Student: A glutamate near the end of a helix on our target, a YcfA family protein, meets the backbone of a nanobody loop. Here are both chains, each numbered sequentially, without an antibody scheme.

Target: MTKIPRSVKPAELVRALKKEGFVVDRQTGSHARLKHPDGRATSIALHPKPVFHGTLRKILKEVDVSVEILQKLLK

Starting nanobody: EVQLVESGGGLVQPGGSLRLSCAASGFPISEYGLSWVRQAPGKGLEWIGRIYVFGLADYNPSLKSLVTISRDNSKNTLYLQMNSLRAEDTATYYCARRAVIDGDRSAIWGQGTTVTVSS

Backbone model:
Amino acid sequence: MTKIPRSVKPAELVRALKKEGFVVDRQTGSHARLKHPDGRATSIALHPKPVFHGTLRKILKEVDVSVEILQKLLK
Amino acid sequence: EVQLVESGGGLVQPGGSLRLSCAASGFPISEYGLSWVRQAPGKGLEWIGRIYVFGLADYNPSLKSLVTISRDNSKNTLYLQMNSLRAEDTATYYCARRAVIDGDRSAIWGQGTTVTVSS
């Protein structure tokens, strides 16, 4: 059973997804748009507080990354 | 010109092991997530697992102890190692890549390779 992390900040999440081959396609004010060459894409609100767990769950579904793999990408 | 071709299927006895191959052409496998999926006769598709660009894999929990996904980037080939095979593992096995949305609206699939587990 893998628990969704509750302390992941937007900057950390962006950095983790870059390790998985995502690139920042554009940044408009308070959001970064990330895309992968294989067609996966998401938008991440850029703020200093941790990403709310419901939002993080939605992002992980959009980028097709399991919680287990995210925890490894964060290290 | 993007293509995936599975091989290595065949007849195997219960308890045996088998390694399937998925040869890719037209793209480097190191830059894309890749998956294994199977379909038993008369059944729907069952996801086996995937390997991430980062190089790690995750698996269907019900199959995790029996399968291992790996890749060899120098041969542009994905592998599925299956152990302790049972009759219920009889299926056609497919590898797949997610499509690039700009120029392709669907996942890229191979034609499959058939594994039969029978005494």
């Amino acid at each position: 059973m893998t628990k969704i992390p509750r302390s992941v900040k937007p900057a950390e999440l962006v950095r983790a997804l870059k390790k998985e081959g995502f690139v920042v396609d554009r940044q408009t004010g308070s959001h970064a748009r990330l895309k992968h060459p294989d067609g996966r894409a998401t938008s991440i609100a850029l703020h200093p507080k941790p990403v709310f767990h419901g939002t993080l769950r939605k992002i992980l579904k959009e980028v097709d990354v399991s919680v287990e793999i995210l925890q490894k990408l964060l290290k | 010109e993007v293509q995936l071709v599975e091989s290595g299927g065949g007849l195997v006895q219960p308890g045996g092991s088998l390694r399937l191959s998925c040869a890719a052409s037209g793209f480097p496998i190191s830059e894309y997530g890749l998956s294994w999926v199977r379909q038993a006769p008369g059944k729907g598709l069952e996801w086996i697992g995937r390997i991430y660009v980062f190089g790690l894999a995750d698996y269907n929990p019900s199959l995790k102890s029996l399968v291992t996904i790996s890749r060899d980037n120098s041969k542009n080939t994905l592998y599925l190692q299956m152990n302790s095979l049972r009759a219920e593992d009889t299926a056609t096995y497919y590898c797949a890549r997610r499509a690039v949305i700009d120029g392709d609206r669907s996942a890229i699939w191979g034609q499959g390779t058939t594994v039969t587990v029978s005494s």

Tutor: Every structure and outcome here comes from computation, not experiment. Each round makes substitutions in the parent, the best binder so far.

Student: In the binder, Phe54 lies against target Lys19 and Leu73, its backbone hydrogen-bonded to Glu20. Glu31 grazes target His36, Ala99 grazes target Asp38, and Gly33 has no steady partner. Should we expect Glu31Arg, Gly33Leu, Phe54Ala and Ala99Pro to improve it?

Tutor: Yes, improvement is expected, and all four carry forward. Leu33 reaches target Arg40 and Asp64, Ala54 keeps the backbone bond, and Leu56 picks up target Leu73. The added packing may help, but no substitution is isolated.

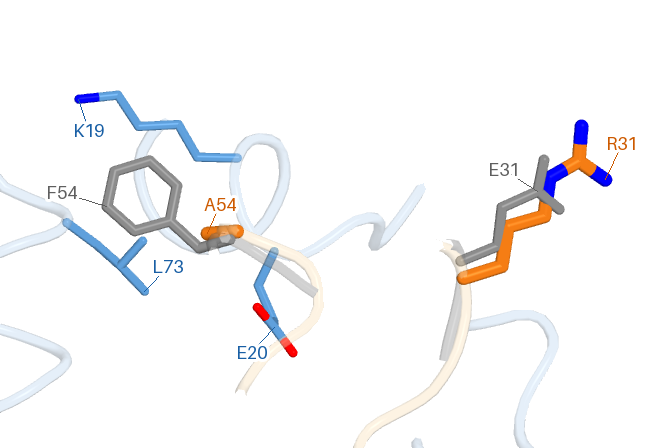
Phe54Ala and Glu31Arg with target Lys19, Glu20 and Leu73, showing old side chains in gray, new ones in orange and target residues in blue. These views use one predicted model apiece and draw its polar contacts as dashes; the text follows the consensus of the predictions, so the two can differ.

Student: Asp58 hydrogen-bonds to target Ser66 and touches Ile69, while binder Ser106 makes no lasting contact. Would Asp58Glu with Ser106Gly leave binding unaffected?

Tutor: No, predicted binding rises, giving a new parent. Glu58 keeps the bond despite approaching the negative charge of target Glu68. Its extra length may suit that bond, though the contacts show no clear gain.

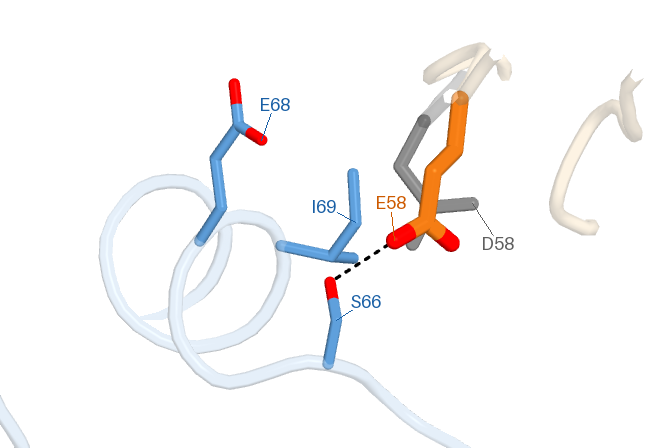
Asp58Glu with target Ser66, Glu68 and Ile69.

Student: Ala57 brushes target Ile69, and Asp102 has no regular partner. Are Ala57Thr and Asp102His good or bad for binding?

Tutor: Good, as modelled, and both stay. Thr57 remains peripheral, but His102 rests against target Lys61, and binder Arg31 and Tyr32 engage target His36. The broader interface probably helps.

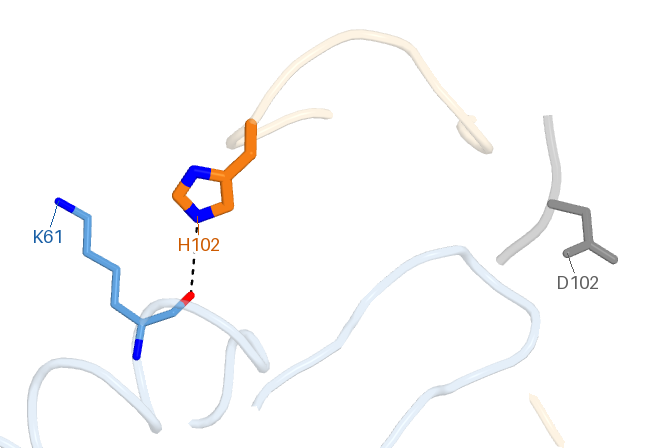
Asp102His with target Lys61, the old binder laid onto the new pose.

Student: Arg50 and Arg98 both form salt bridges with target Asp64, and Arg98 also presses against target Arg40. How would you characterise Arg50Ile with Arg98Asn?

Tutor: Predicted binding is greatly impaired, so the parent stands. Ile50 loses contact and Asn98 only skims target Asp38. Leaving target Asp64 with neither positive partner is a plausible cause.

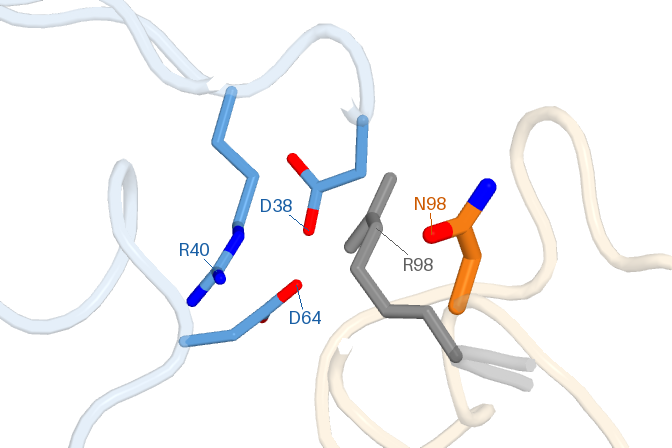
Arg98Asn with target Asp38, Arg40 and Asp64.

Student: Thr57 scarcely reaches target Ile69. Does the Thr57Ile variant lose affinity?

Tutor: No, predicted affinity is preserved, and the parent stays. Ile57 makes the same glancing contact, so its extra hydrophobic surface probably has little to cover.

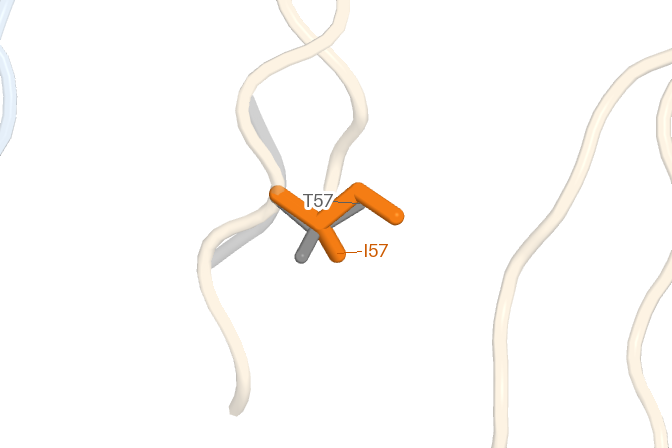
Thr57Ile, with no target residue close enough to draw.

Student: Tyr52 nestles against target Glu20, Val65 and Ile69. Val53 touches target Glu20 and bonds to it through the backbone, Glu58 bonds to target Ser66, and Gly106 grazes target Asp38. Should Tyr52Met, Val53Lys, Glu58Asn and Gly106Ser improve the binder?

Tutor: No, expect a steep decline. No reliable pose emerges, so contacts cannot explain it, though changing three contacting residues in CDR2, the second binding loop, may spoil its fit.

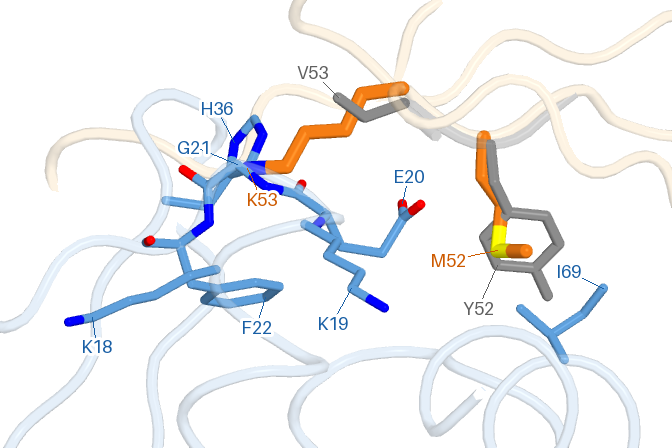
Tyr52Met and Val53Lys laid onto the parent's pose, with target residues including Lys19, Glu20 and Ile69.

Student: Beside Tyr52 and its contacts, Leu56 covers target Ile69, Lys72 and Leu73. Is binding unaffected by Tyr52Arg with Leu56Ile?

Tutor: No, it is predicted to drop. Ile56 keeps the same partners. Arg52 gains a salt bridge to target Glu20 and a bond to the Asp64 backbone, but leaves Val65 and approaches positive Arg40. Binder Val53 and Glu58 also lose their hydrogen bonds, so the costs apparently outweigh the gains.

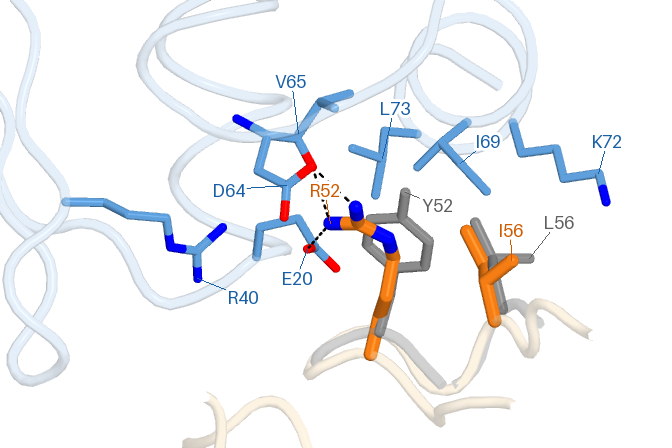
Tyr52Arg and Leu56Ile with target Glu20, Arg40, Asp64, Val65, Ile69, Lys72 and Leu73.

Student: Ile101 just brushes target Asp64. Is Ile101Val good or bad for binding?

Tutor: Neither, by prediction, and it is not kept. Val101 has no steady contact, but there was probably little to lose.

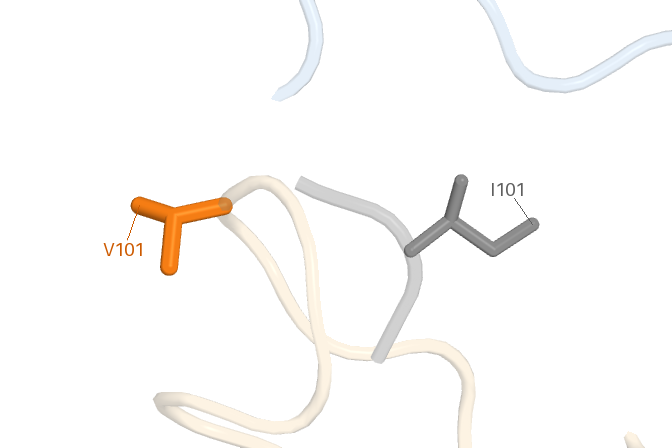
Ile101Val, the old binder laid onto the new pose, with no target residue near enough to draw.

Student: Tyr32 spans target His36, Pro37 and Asp38, while Arg98 meets target Arg40 and Asp64. Does Tyr32Gln with Arg98Tyr lose affinity?

Tutor: Yes, the computed loss is large. Gln32 retains only target Asp38, Tyr98 finds no stable partner, and Arg31 loses its backbone bond to target His36. A flat ring at position 32 may cover this loop better, although either substitution could contribute.

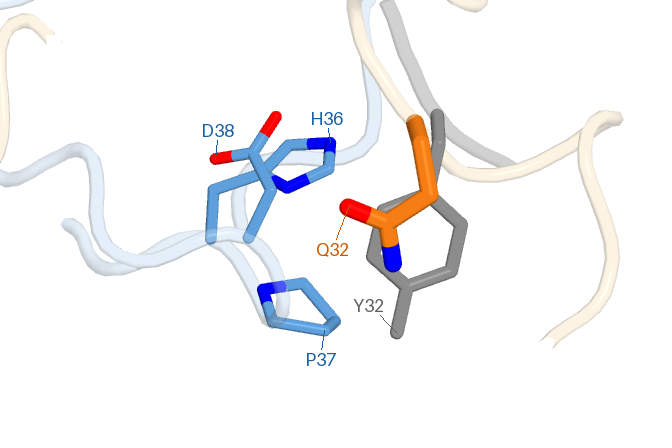
Tyr32Gln with target His36, Pro37 and Asp38.

Student: In the parent, Arg31 and Arg98 keep those contacts, while Thr57 and Ile101 graze target Ile69 and Asp64 respectively. Should we expect improvement from Arg31Lys, Thr57Val, Arg98Gly and Ile101Arg?

Tutor: No, expect no meaningful change, so the parent remains. Lys31 keeps the backbone bond, and Val57 and Arg101 stay marginal. Gly98 gives up the salt bridge, while Pro99 gains target Arg40 and Glu58 gains target Ile69. Gains and losses may cancel.

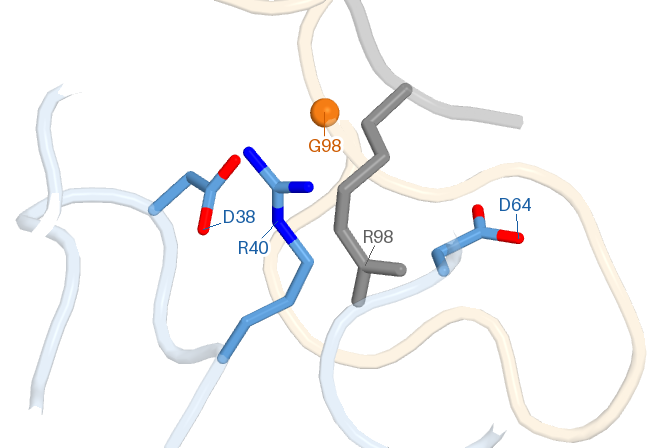
Arg98Gly with target Asp38, Arg40 and Asp64.

Student: The backbone of Ala54 bonds to target Glu20. What is the binding outcome of Ala54Asp?

Tutor: Severely impaired binding is predicted. The bond disappears, and Asp54 puts a negative charge beside that glutamate. Repulsion likely disturbs the loop's fit.

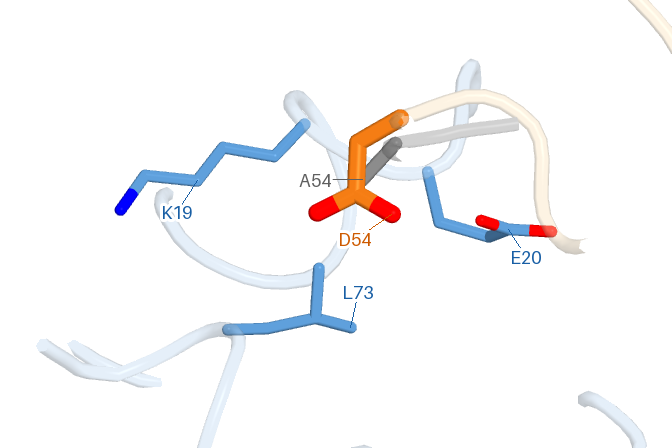
Ala54Asp with target Lys19, Glu20 and Leu73.

Student: Tyr52 sits against target Glu20, Val65 and Ile69. Would Tyr52Asp alone leave binding unaffected?

Tutor: No, modelled binding drops sharply, with no dependable pose to inspect. Presumably a short acid suits neither the hydrophobic surface nor the neighbouring glutamate.

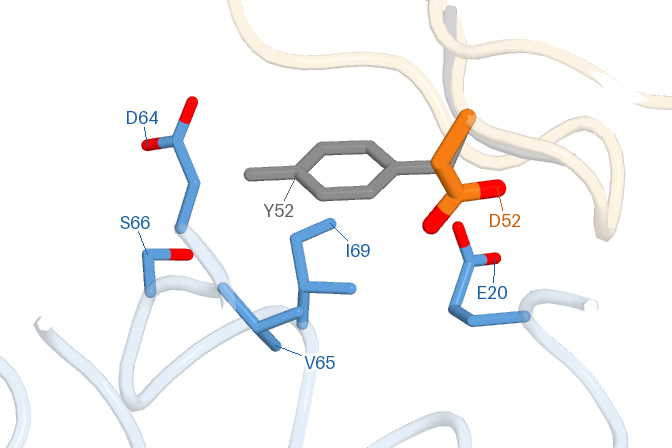
Tyr52Asp laid onto the parent's pose, with target Glu20, Asp64, Val65, Ser66 and Ile69.

Student: Return to Tyr32, along target His36 to Asp38, and Arg98, paired with target Asp64. Are Tyr32Val and Arg98Glu good or bad for binding?

Tutor: Very bad, in the prediction. Val32 reaches only target Asp38, Arg31 again loses its bond, and Glu98 brings like charge near target Asp64. Lost coverage and repulsion could both matter.

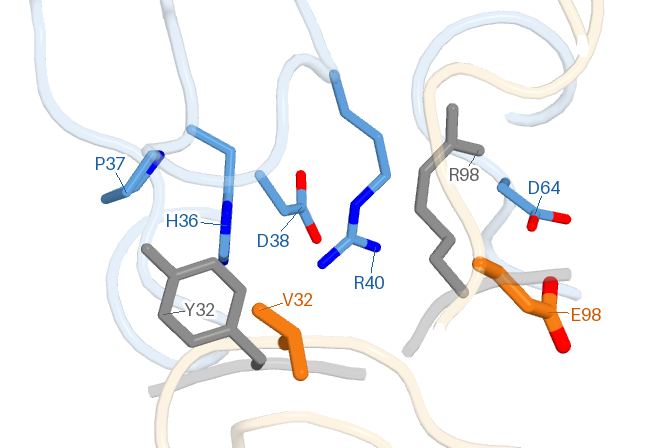
Arg98Glu and Tyr32Val with target His36, Pro37, Asp38, Arg40 and Asp64.

Student: Leu56 rests on target Ile69, Lys72 and Leu73, and Glu58 bonds to target Ser66. Does Leu56Ile with Glu58Leu lose affinity?

Tutor: Yes, predicted affinity falls heavily. Ile56 keeps its partners, but Leu58 cannot form the bond and merely skims target Ser66 and Glu68. That loss is a likely cause, though isoleucine's different branching may also cost something.

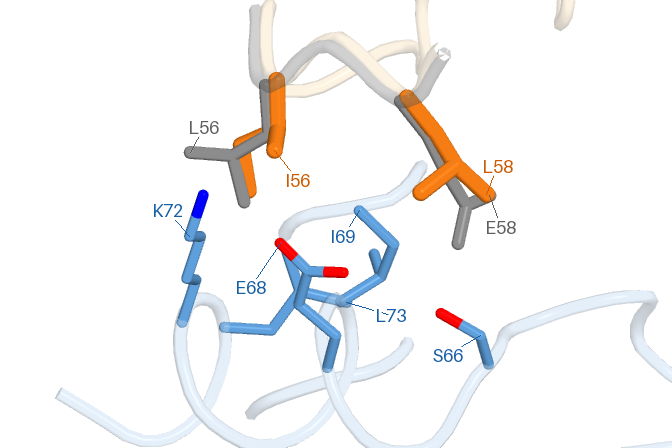
Leu56Ile and Glu58Leu with target Ser66, Glu68, Ile69, Lys72 and Leu73.

Student: Arg98 still bridges to target Asp64 while lying against Arg40. Should we expect Arg98Gly alone to improve the binder?

Tutor: Yes, improvement is expected, and this becomes the parent. Gly98 only grazes target Asp38, but Pro99 now meets target Arg40, Leu33 settles against target Asp64, and Tyr52 bonds to the backbone of target Ser66. Removing bulk and positive charge beside the target's arginine probably allows a closer fit, while binder Arg50 still supplies a salt bridge.

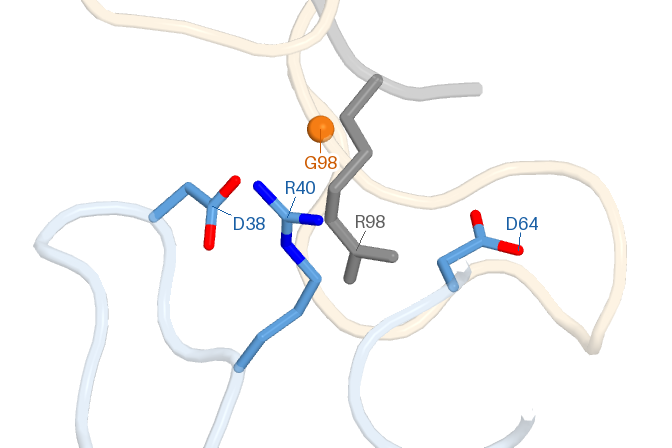
Arg98Gly with target Asp38, Arg40 and Asp64.

Student: Tyr52 now has that bond as well as its packing, and Gly106 brushes target Asp38. How would you characterise Tyr52Ser with Gly106Tyr?

Tutor: Computed binding is impaired. Ser52 bonds to target Glu20 and Tyr106 covers target Asp38 and Gly39, but the old ring's packing is gone, as is that of binder Leu33. The new contacts apparently cannot compensate.

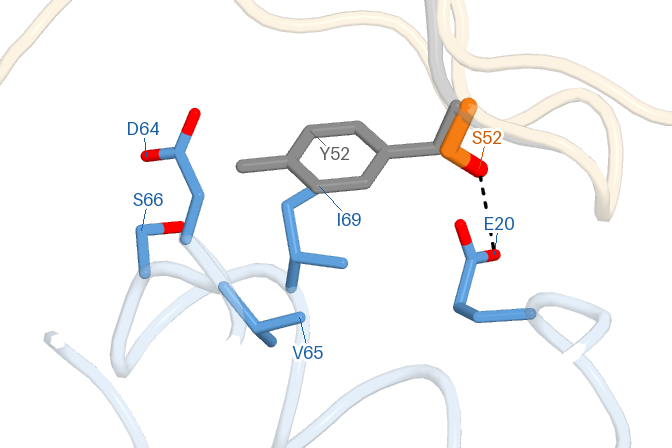
Tyr52Ser with target Glu20, Asp64, Val65, Ser66 and Ile69.

Student: Leu33 leans on target Arg40 and Asp64, and Gly106 is still marginal. Would Leu33Ala with Gly106Ala leave binding unaffected?

Tutor: No, a large drop is predicted. Ala33 hardly reaches target Glu20 and Arg40, Ala106 has no steady partner, and Tyr52 loses its hydrogen bond. Alanine may be too small at position 33, though that substitution is not isolated.

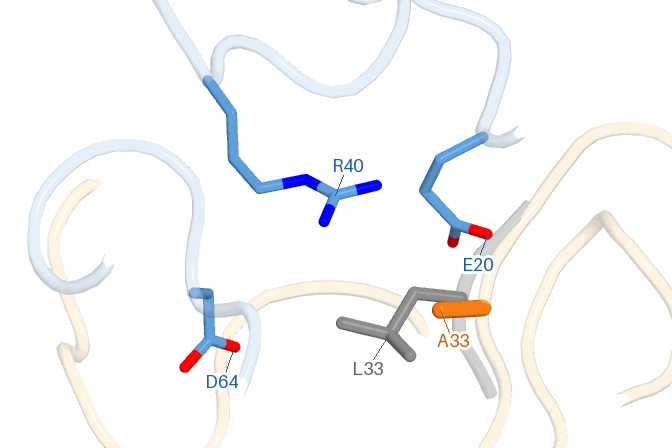
Leu33Ala with target Glu20, Arg40 and Asp64.

Student: Tyr32 covers target His36 to Asp38, and Tyr52 meets target Glu20, Val65, Ser66 and Ile69. Arg50 pairs with target Asp64, which binder Val100 grazes. Are Tyr32Arg, Arg50Gly, Tyr52Phe and Val100Leu good or bad for binding?

Tutor: Very bad, as computed, so the parent stands. Without a trustworthy pose the cause is uncertain, but a ring, a salt-bridging side chain and a hydroxyl all go at once.

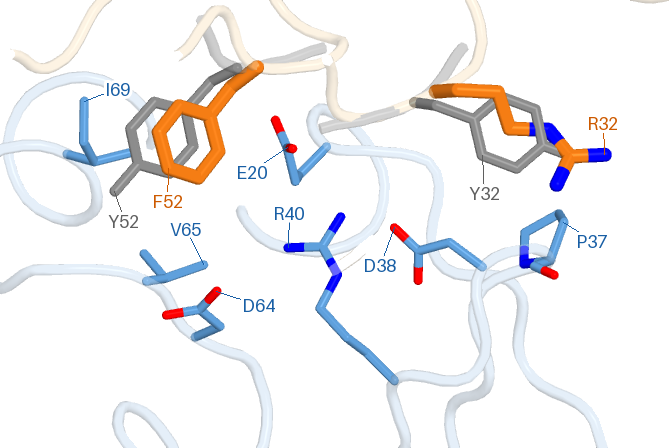
Tyr52Phe and Tyr32Arg laid onto the parent's pose, with target residues including Glu20, Pro37, Asp38 and Val65.

Student: Which design is best overall?

Tutor: The one carrying Glu31Arg, Gly33Leu, Phe54Ala, Ala57Thr, Asp58Glu, Arg98Gly, Ala99Pro, Asp102His and Ser106Gly. It is predicted to bind far better than the start, with a confidently modelled interface.

Final nanobody: EVQLVESGGGLVQPGGSLRLSCAASGFPISRYLLSWVRQAPGKGLEWIGRIYVAGLTEYNPSLKSLVTISRDNSKNTLYLQMNSLRAEDTATYYCARGPVIHGDRGAIWGQGTTVTVSS

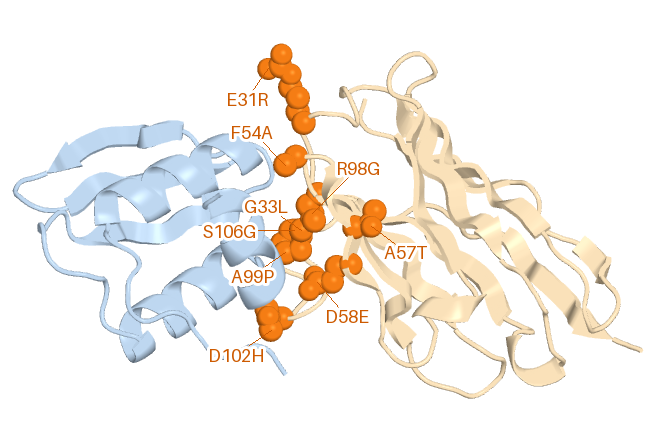
The final complex, with the target pale blue, the binder pale orange and side chains that differ from the start as orange spheres.

Student: What does this target want from a binder?

Tutor: The predictions favor a CDR2 with tyrosine at 52 against target Val65 and Ile69, and with the backbone of Val53 and Ala54 bonded to target Glu20. Around these, they favor Arg50 for target Asp64, a hydrophobic Leu56 on the target helix, and a hydrogen-bonding Glu58 for target Ser66.

Elsewhere in the binder they favor an aromatic ring at 32, leucine's bulk at 33 and glycine at 98, with Pro99 against target Arg40 and Asp64 and His102 against target Lys61. Many of these preferences rest on grouped substitutions, while positions 57 and 101 tolerate the swaps tried. The predictions argue against acids at 52, 54 and probably 98, against shrinking the packing residues at 32, 33 and 52, and against leaving target Asp64 without a positive partner.